Interviewer: The site on this DUF2059 domain-containing protein from Chryseobacterium sp. Leaf180 mixes oily helical surfaces with charged side chains. How does a minibinder cover the first without burying the second unpaired?

Target: MLFCQKTNPDIFNKITAEVANFKVDTSAVPQDRLIAEIIELRQAKGRFNNNEAIVFKISEDHSKGNLTADKAKNMETFFTIGKGKTWLDNAVMRIYRTLFTLSEIEKLTRFYRSSAGQKFAEMIVDGLKKGHAKAMIKNN

Starting binder, 68 residues: DDDDDDDDRKRRRRYLKKTIYLIIETAKEILKKLGLGDLAGLLEKSVIIDFVFDFKKMNELDDLEKNQ

Co-folded model of the target and the binder:
């Protein structure tokens, strides 16, 4: 079952309608070899992952006075120990599971375990923390 | 055979990128409804960065294997 249709002139409206009716699958992922290797990949990237970038941004916004302490704590809790962490982890793992084969995940994990891979992961997360993500996508 | 598999994977990856973008937009709308809309942009950027850089790195690693 594919989402692709013959394009109408206003593709943005079609995407918006699909998003409004689409139910994101955040259920628990299967405990199979592929998921185990995706977990290894995320561990090889270490502290430089999506949750760490989100928590850093919350802390930065609080220190700048853009979030109250209570709101920052609630947001951090949602992404670190609550339903949001589970939801985000499951969503990200489903995306990796959809996009990569087992062999590809194993190759990425070996790369990220190397010293060059660690520097690469650190540069990615530093760019995210500094808000340079769009330039990083375009230029890298 | 290997060339056919590579082309099929590239077509599947392009289609799946569109599907993942729709999933991310849905997640952003849910975050907005939960009062966490300030995080929607960061979530989108961090997910896109992970997959874009992993796709690029995998292509580089595959190229290195071919040149051995």
């Amino acid at each position: 079952m594919l989402f692709c249709q013959k394009t109408n002139p206003d593709i943005f409206n079609k995407i918006t309608a699909e998003v409004a009716n689409f139910k994101v699958d955040t259920s628990a992922v299967p405990q199979d070899r592929l998921i185990a290797e995706i977990i290894e990949l995320r561990q090889a990237k270490g502290r430089f992952n999506n949750n760490e970038a989100i928590v850093f941004k919350i802390s930065e916004d609080h220190s700048k006075g853009n979030l109250t302490a209570d709101k920052a704590k609630n947001m951090e809790t949602f992404f670190t120990i609550g339903k949001g962490k589970t939801w985000l982890d499951n969503a990200v793992m489903r995306i990796y599971r959809t996009l990569f084969t087992l062999s590809e995940i194993e190759k990425l994990t070996r790369f990220y375990r190397s010293s060059a891979g660690q520097k690469f992961a650190e540069m990615i997360v530093d760019g995210l923390k500094k808000g340079h993500a769009k330039a990083m996508i375009k230029n890298n | 055979d290997d060339d056919d598999d590579d082309d099929d994977r590239k077509r599947r990856r392009r289609y799946l990128k569109k599907t993942i973008y729709l999933i991310i937009e849905t997640a952003k709308e849910i975050l907005k409804k939960l009062g966490l809309g300030d995080l929607a942009g960061l979530l989108e950027k961090s997910v896109i960065i992970d997959f874009v850089f992993d796709f690029k790195k995998m292509n580089e690693l595959d190229d290195l294997e071919k040149n051995q």

Designer: Every structure and binding verdict here comes from computation rather than experiment. The starting binder has two helices and no reliably predicted placement on the target. It is the current lead until a trial beats it, and each change names a binder residue.

Interviewer: Does Leu43Pro/Val47Ala favour or disfavour binding?

Designer: Neither, by prediction. Proline tends to disrupt helices and alanine removes hydrophobic bulk, both here in helix 2, but neither version docks convincingly.

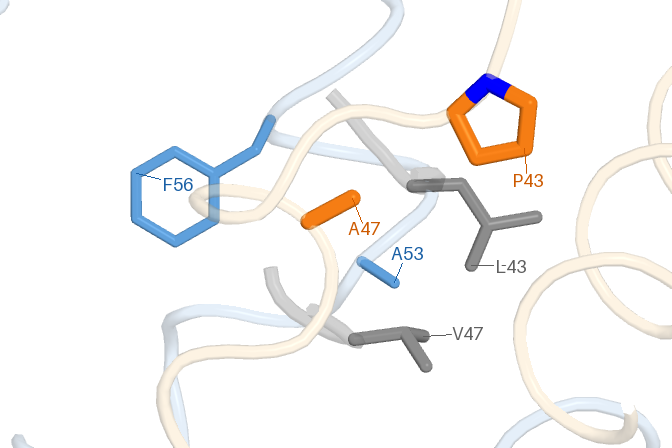
Leu43Pro/Val47Ala near target Ala53 and Phe56, with old side chains gray, new ones orange and target residues blue. In every panel, a dashed line is a polar contact in that particular model; a bond that most other predictions lack is treated as absent in the text.

Interviewer: Is Phe55Leu/Met58Leu better, worse or the same?

Designer: Predicted binding is about the same. Both helix 2 positions stay hydrophobic, and the placement stays uncertain.

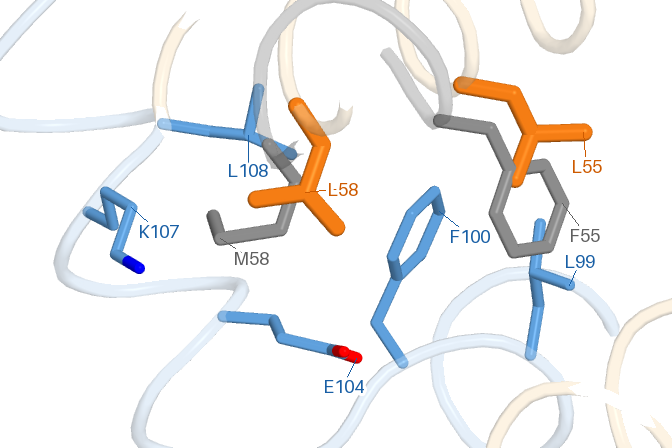
Phe55Leu/Met58Leu with target Leu99, Phe100 and Leu108.

Interviewer: How do you rate Asp50Trp/Asp54Leu for affinity?

Designer: Negative, the prediction says. Helix 2 trades two acids for hydrophobic side chains, but there are no dependable contacts to explain the loss.

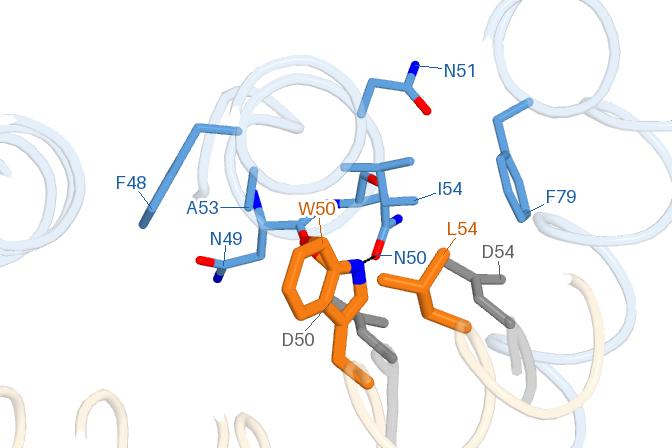
Asp50Trp/Asp54Leu with target Phe48, Asn50 and Ile54.

Interviewer: Does Arg13Leu/Asn67Asp help or hinder binding?

Designer: Neither, as modelled. Helix 1 loses a positive charge and helix 2 gains a negative one, without settling the binder anywhere.

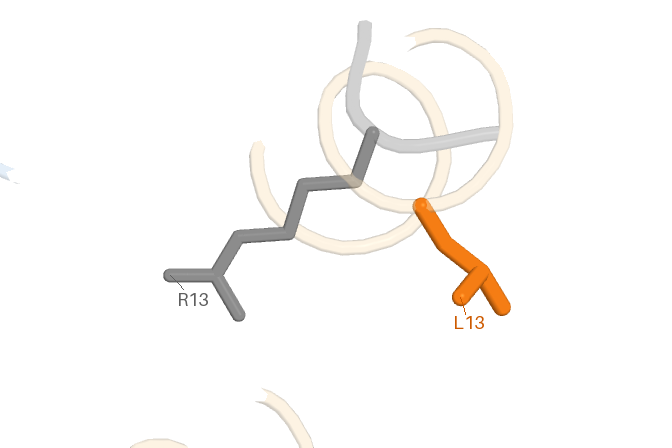
Arg13Leu, with no target residue close enough to draw.

Interviewer: How does Tyr15Ile/Ile20Tyr compare with the current lead?

Designer: About level in predicted binding. The aromatic ring effectively moves along helix 1, and docking remains unresolved.

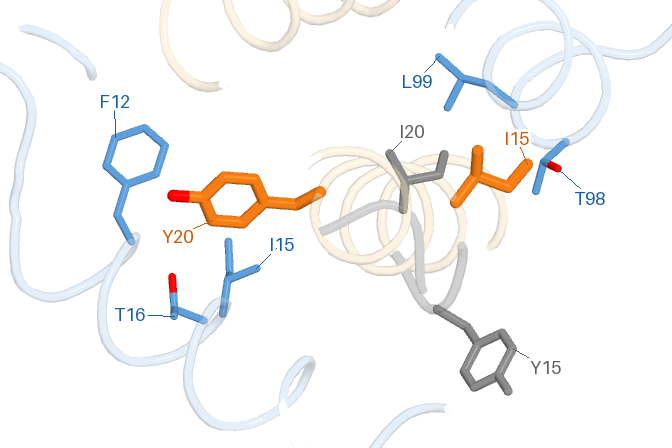
Tyr15Ile/Ile20Tyr with target Phe12, Thr98 and Leu99.

Interviewer: Is Phe53Gly/Lys56Phe positive, negative or null?

Designer: Negative for computed affinity. Glycine might loosen helix 2, but with paired changes and no trustworthy placement, that is conjecture.

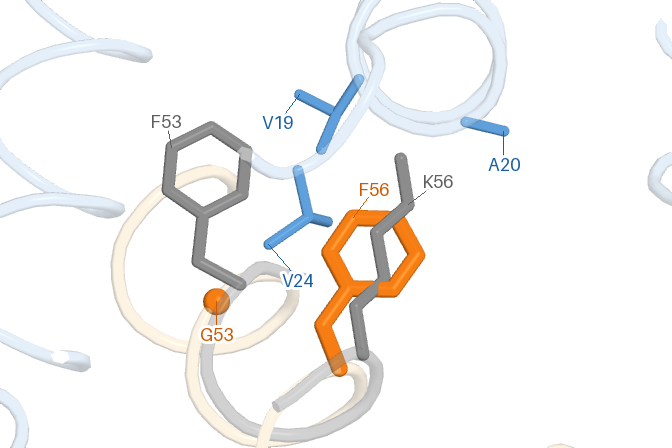
Phe53Gly/Lys56Phe with target Val19, Ala20 and Val24.

Interviewer: What does Thr26Gln/Phe53Arg do for binding?

Designer: It is predicted to make little difference. Helix 1 gets a longer polar side chain and helix 2 swaps a ring for a charge, still without a defined interface.

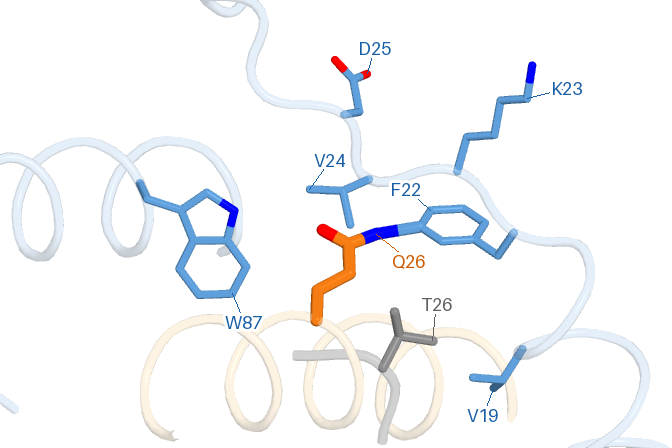
Thr26Gln with target Phe22, Lys23 and Trp87.

Interviewer: Is Ile23Phe/Leu39Trp better, worse or the same?

Designer: Much the same, by prediction. Adding an aromatic side chain to each helix leaves the binder's position in doubt.

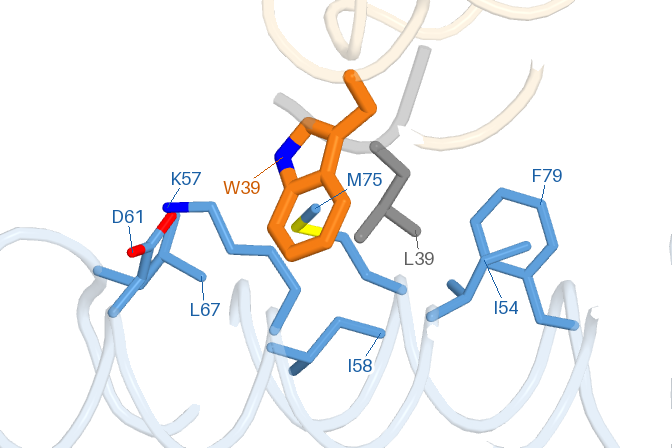
Leu39Trp with target Ile54, Lys57 and Ile58.

Interviewer: Your rating for Gly35Met/Val47Ile/Asp50Met?

Designer: Null for expected affinity. The loop and helix 2 become more hydrophobic, yet no clear binding mode emerges. The starting design remains the current lead.

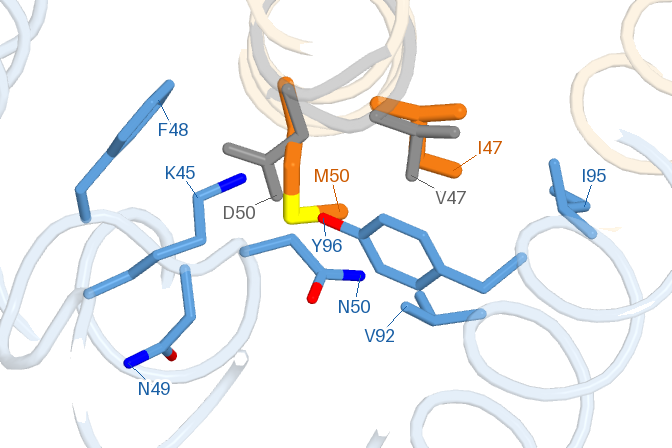
Val47Ile/Asp50Met with target Lys45, Val92 and Tyr96.

Interviewer: Does Thr26Gln/Lys33Ala/Leu42Phe favour or disfavour binding?

Designer: It strongly favours predicted binding and becomes the current lead. The binder now has a defined placement, with Phe42 in helix 2 resting against target Ala53, Ile54 and Lys57. In helix 1, Gln26 only grazes target Val24 and Trp87, and Ala33 makes no consistent contact. The ring plausibly suits that patch, since even lysine offers a hydrocarbon stem, but no variant isolates it.

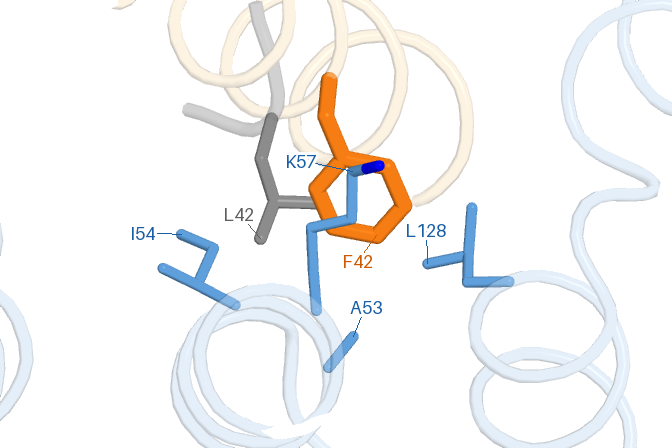
Leu42Phe with target Ala53, Ile54, Lys57 and Leu128.

Interviewer: How does Arg13Lys/Glu65Val compare?

Designer: Worse in predicted binding. Arg13 in helix 1 hydrogen-bonds to the backbone of target Ile137 and Asn140, whereas lysine merely brushes Asn140. Valine in helix 2 forfeits Glu65's salt bridge to target Lys107, and binder Thr19 loses target Thr98. Either polar loss could be responsible.

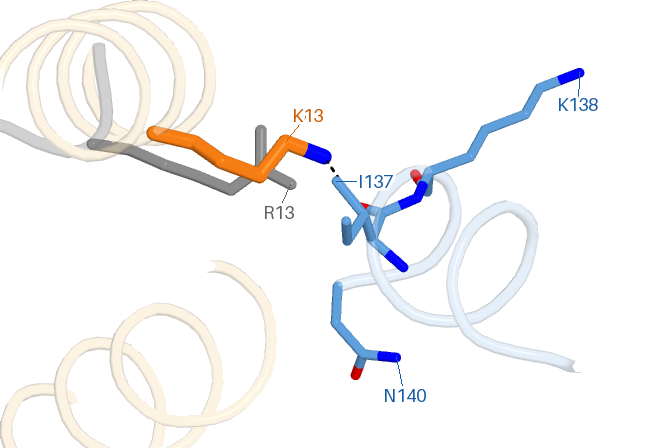
Arg13Lys with target Ile137, Lys138 and Asn140.

Interviewer: Is Ile20Val/Met58Leu positive, negative or null?

Designer: Strongly positive for computed affinity, so both changes carry forward. Met58 in helix 2 meets target Glu104 and Leu108; leucine keeps those and adds Phe100 and Lys107. Val20 in helix 1 retains target Ile95 but gives up Leu99, which binder Arg12 now contacts.

Binder Arg9 also gains a salt bridge to target Glu104, and binder Asp62 no longer sits near that like charge, although binder Lys57 loses target Leu108. I infer a snugger fit with better charge pairing, with the credit belonging to the pair.

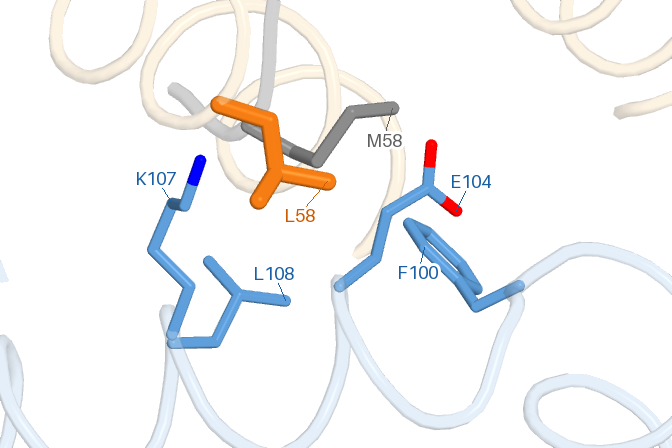
Met58Leu with target Phe100, Glu104, Lys107 and Leu108.

Interviewer: Does Ala33Lys/Phe53Lys help or hinder?

Designer: Neither, as modelled, so the current lead stands. Binder position 33 has no lasting contact either way. Like the ring it replaces, Lys53 lies against target Phe120, Ile124 and Met136. It adds a hydrogen bond to Met136's backbone, but binder positions 52, 53 and 56 lose target Asn140. Gains and losses may cancel.

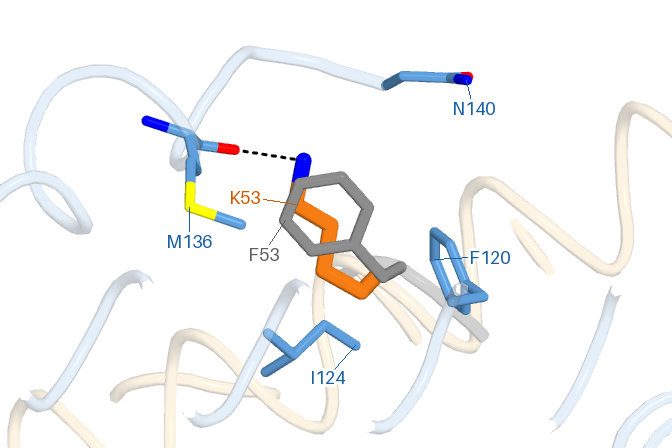
Phe53Lys with target Phe120, Ile124, Met136 and Asn140.

Interviewer: Is Ile30Phe/Asp50Gln better, worse or the same?

Designer: Better in predicted binding, making it the current lead. Ile30 in helix 1 reaches only target Phe22, while phenylalanine also covers Glu18, Val19, Met75 and Phe78. In helix 2, Gln50 replaces a salt bridge to target Lys45 with a hydrogen bond. Binder Leu39 gains target Lys57, and binder Ile49 loses target Ala133. Filling a largely hydrophobic patch with the ring seems helpful, though glutamine may contribute too.

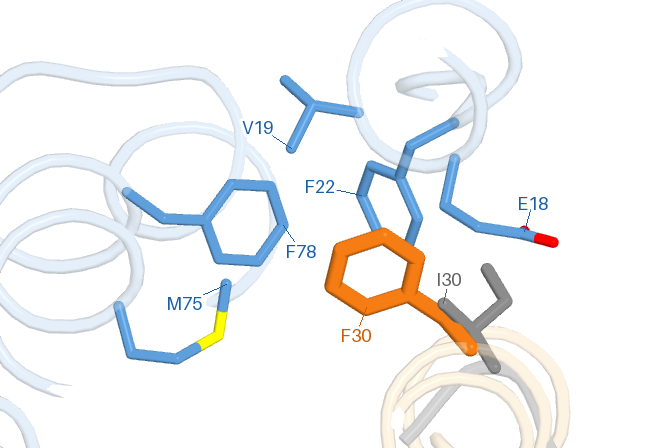
Ile30Phe with target Glu18, Val19, Phe22, Met75 and Phe78.

Interviewer: How do you rate Ser46Asn/Phe55Leu?

Designer: Negative for expected affinity. In helix 2, Ser46 makes a backbone hydrogen bond to target Asn50 and sits against Leu128; asparagine only skims them. Leu55 keeps target Phe100 but loses Leu99, and binder Arg9 and Arg12 lose contacts with target Glu104 and Leu99. Perhaps one position needs compactness and the other reach.

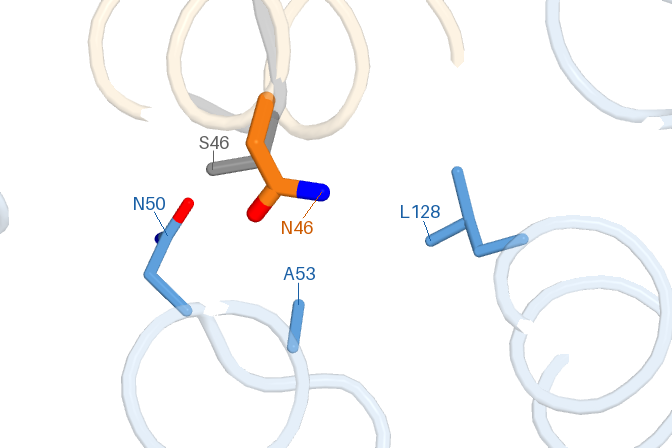
Ser46Asn with target Asn50, Ala53 and Leu128.

Interviewer: Does Leu34Tyr/Phe53Arg favour or disfavour binding?

Designer: It strongly disfavours predicted binding, and the binder shifts. Leu34 in helix 1 contacts target Ile15 and Glu18, with a backbone hydrogen bond to Lys71; tyrosine meets Phe78 instead. Of Phe53's target partners, arginine keeps only Ile124. Since lysine appears tolerated at binder position 53, tyrosine's bulk is a suspect, but arginine may fit differently from lysine.

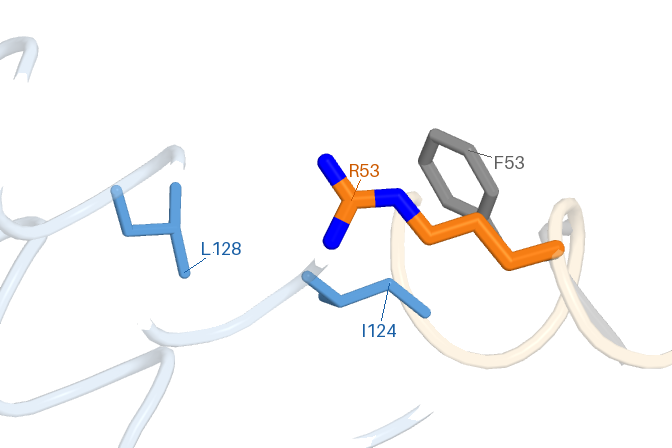
Phe53Arg with target Ile124 and Leu128, the old binder overlaid on the new placement.

Interviewer: How does Leu31Phe/Gln50Glu compare with the current lead?

Designer: Worse, by prediction, despite added contacts. Phe31 in helix 1 engages target Met75, Phe78 and Phe79, a patch leucine scarcely reaches. Glu50 turns the hydrogen bond with target Lys45 into a salt bridge and adds hydrogen bonds to Asn50 and Tyr96. However, binder Phe42 and Ser46 both lose target Leu128. That loss, or the cost of burying a charge, might outweigh the gains; the contacts alone don't settle it.

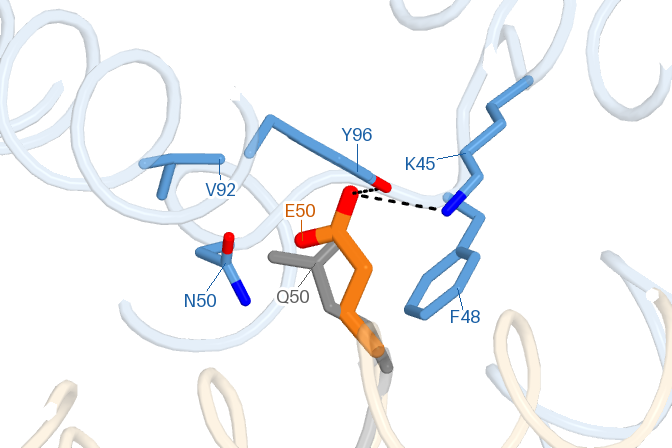
Gln50Glu with target Lys45, Phe48, Asn50 and Tyr96.

Interviewer: Is Tyr15Ile/Ile23Val positive, negative or null?

Designer: Negative for computed affinity. In helix 1, position 15 only grazes target Leu99 either way, while shortening Ile23 keeps target Ala91 and Ile95 but drops Arg94. Binder Arg13 and Leu34 gain contacts, but Arg9 loses its salt bridge to target Glu104 and Arg12 its packing against target Leu99. The cost may therefore extend along the helix.

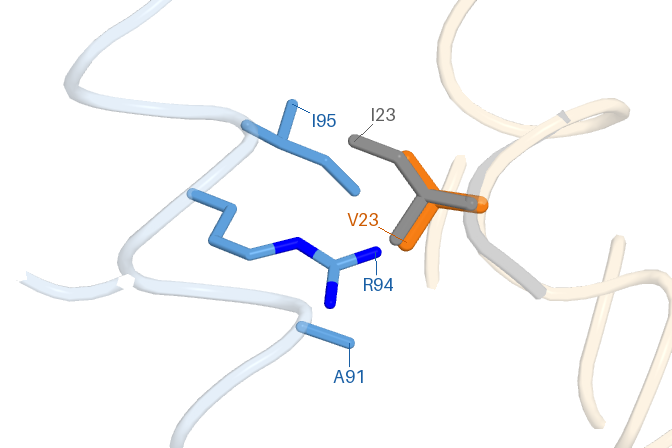
Ile23Val with target Ala91, Arg94 and Ile95.

Interviewer: What does Phe42Val/Asp54Asn/Phe55Trp do for binding?

Designer: It heavily disfavours modelled binding, and the binder moves. All three changes lie in helix 2. Val42 keeps target Ala53 and Lys57 but loses Ile54 and Leu128. Asn54 reduces the salt bridge with target Lys45 to a hydrogen bond and loses the bond to Tyr112. Trp55 has no stable contact, whereas Phe55 covers target Leu99 and Phe100. Lost bulk, lost charge and an oversized ring are all plausible causes.

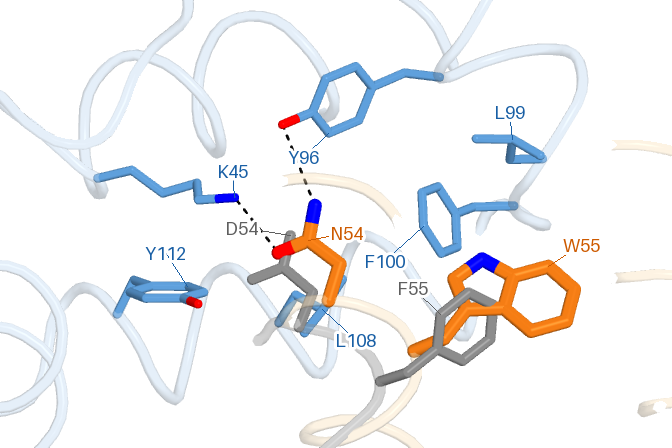
Asp54Asn/Phe55Trp with target Lys45, Tyr96, Leu99, Phe100 and Tyr112.

Interviewer: Which design comes out best overall?

Designer: The one carrying Ile20Val/Thr26Gln/Ile30Phe/Lys33Ala/Leu42Phe/Asp50Gln/Met58Leu. It is predicted to bind far better than the start, through a confidently modelled interface.

Final sequence: DDDDDDDDRKRRRRYLKKTVYLIIEQAKEFLKALGLGDLAGFLEKSVIIQFVFDFKKLNELDDLEKNQ

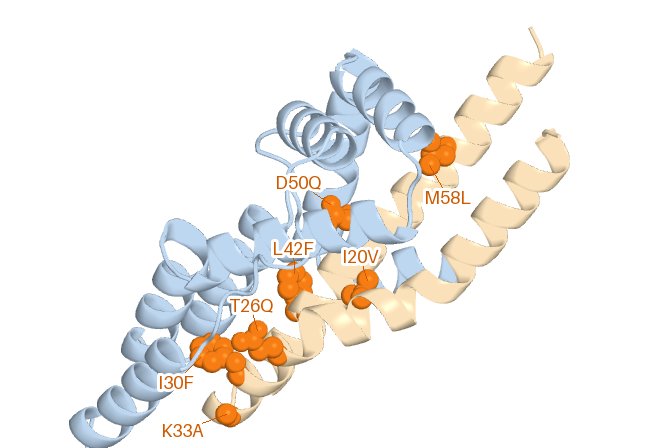
The final complex, with the target pale blue, the binder pale orange and side chains differing from the start as orange spheres.

Interviewer: So what does this target want from a binder?

Designer: The predictions favour hydrophobic side chains sized to their patches, though grouped changes leave individual contributions uncertain. That means phenylalanine at binder position 30 for target Phe22, Met75 and Phe78, at 42 for target Ile54 and Leu128, and at 55 for target Leu99 and Phe100. Branched side chains suit other spots: binder Val20 and Ile23 against target Ile95, binder Leu34 against target Ile15, and binder Leu58 against target Phe100 and Leu108.

They also favour matched polar partners: binder Asp54 and neutral Gln50 for target Lys45, binder Arg9 and Arg12 for target Glu104, binder Glu65 for target Lys107, and binder Arg13 for the backbone of target Asn140.

On the binder, they argue against shrinking positions 23 and 42, enlarging 31, 34 and 46, resizing Phe55, or removing the acids at 54 and 65. Extra contacts at one position need not improve predicted binding when others are lost elsewhere.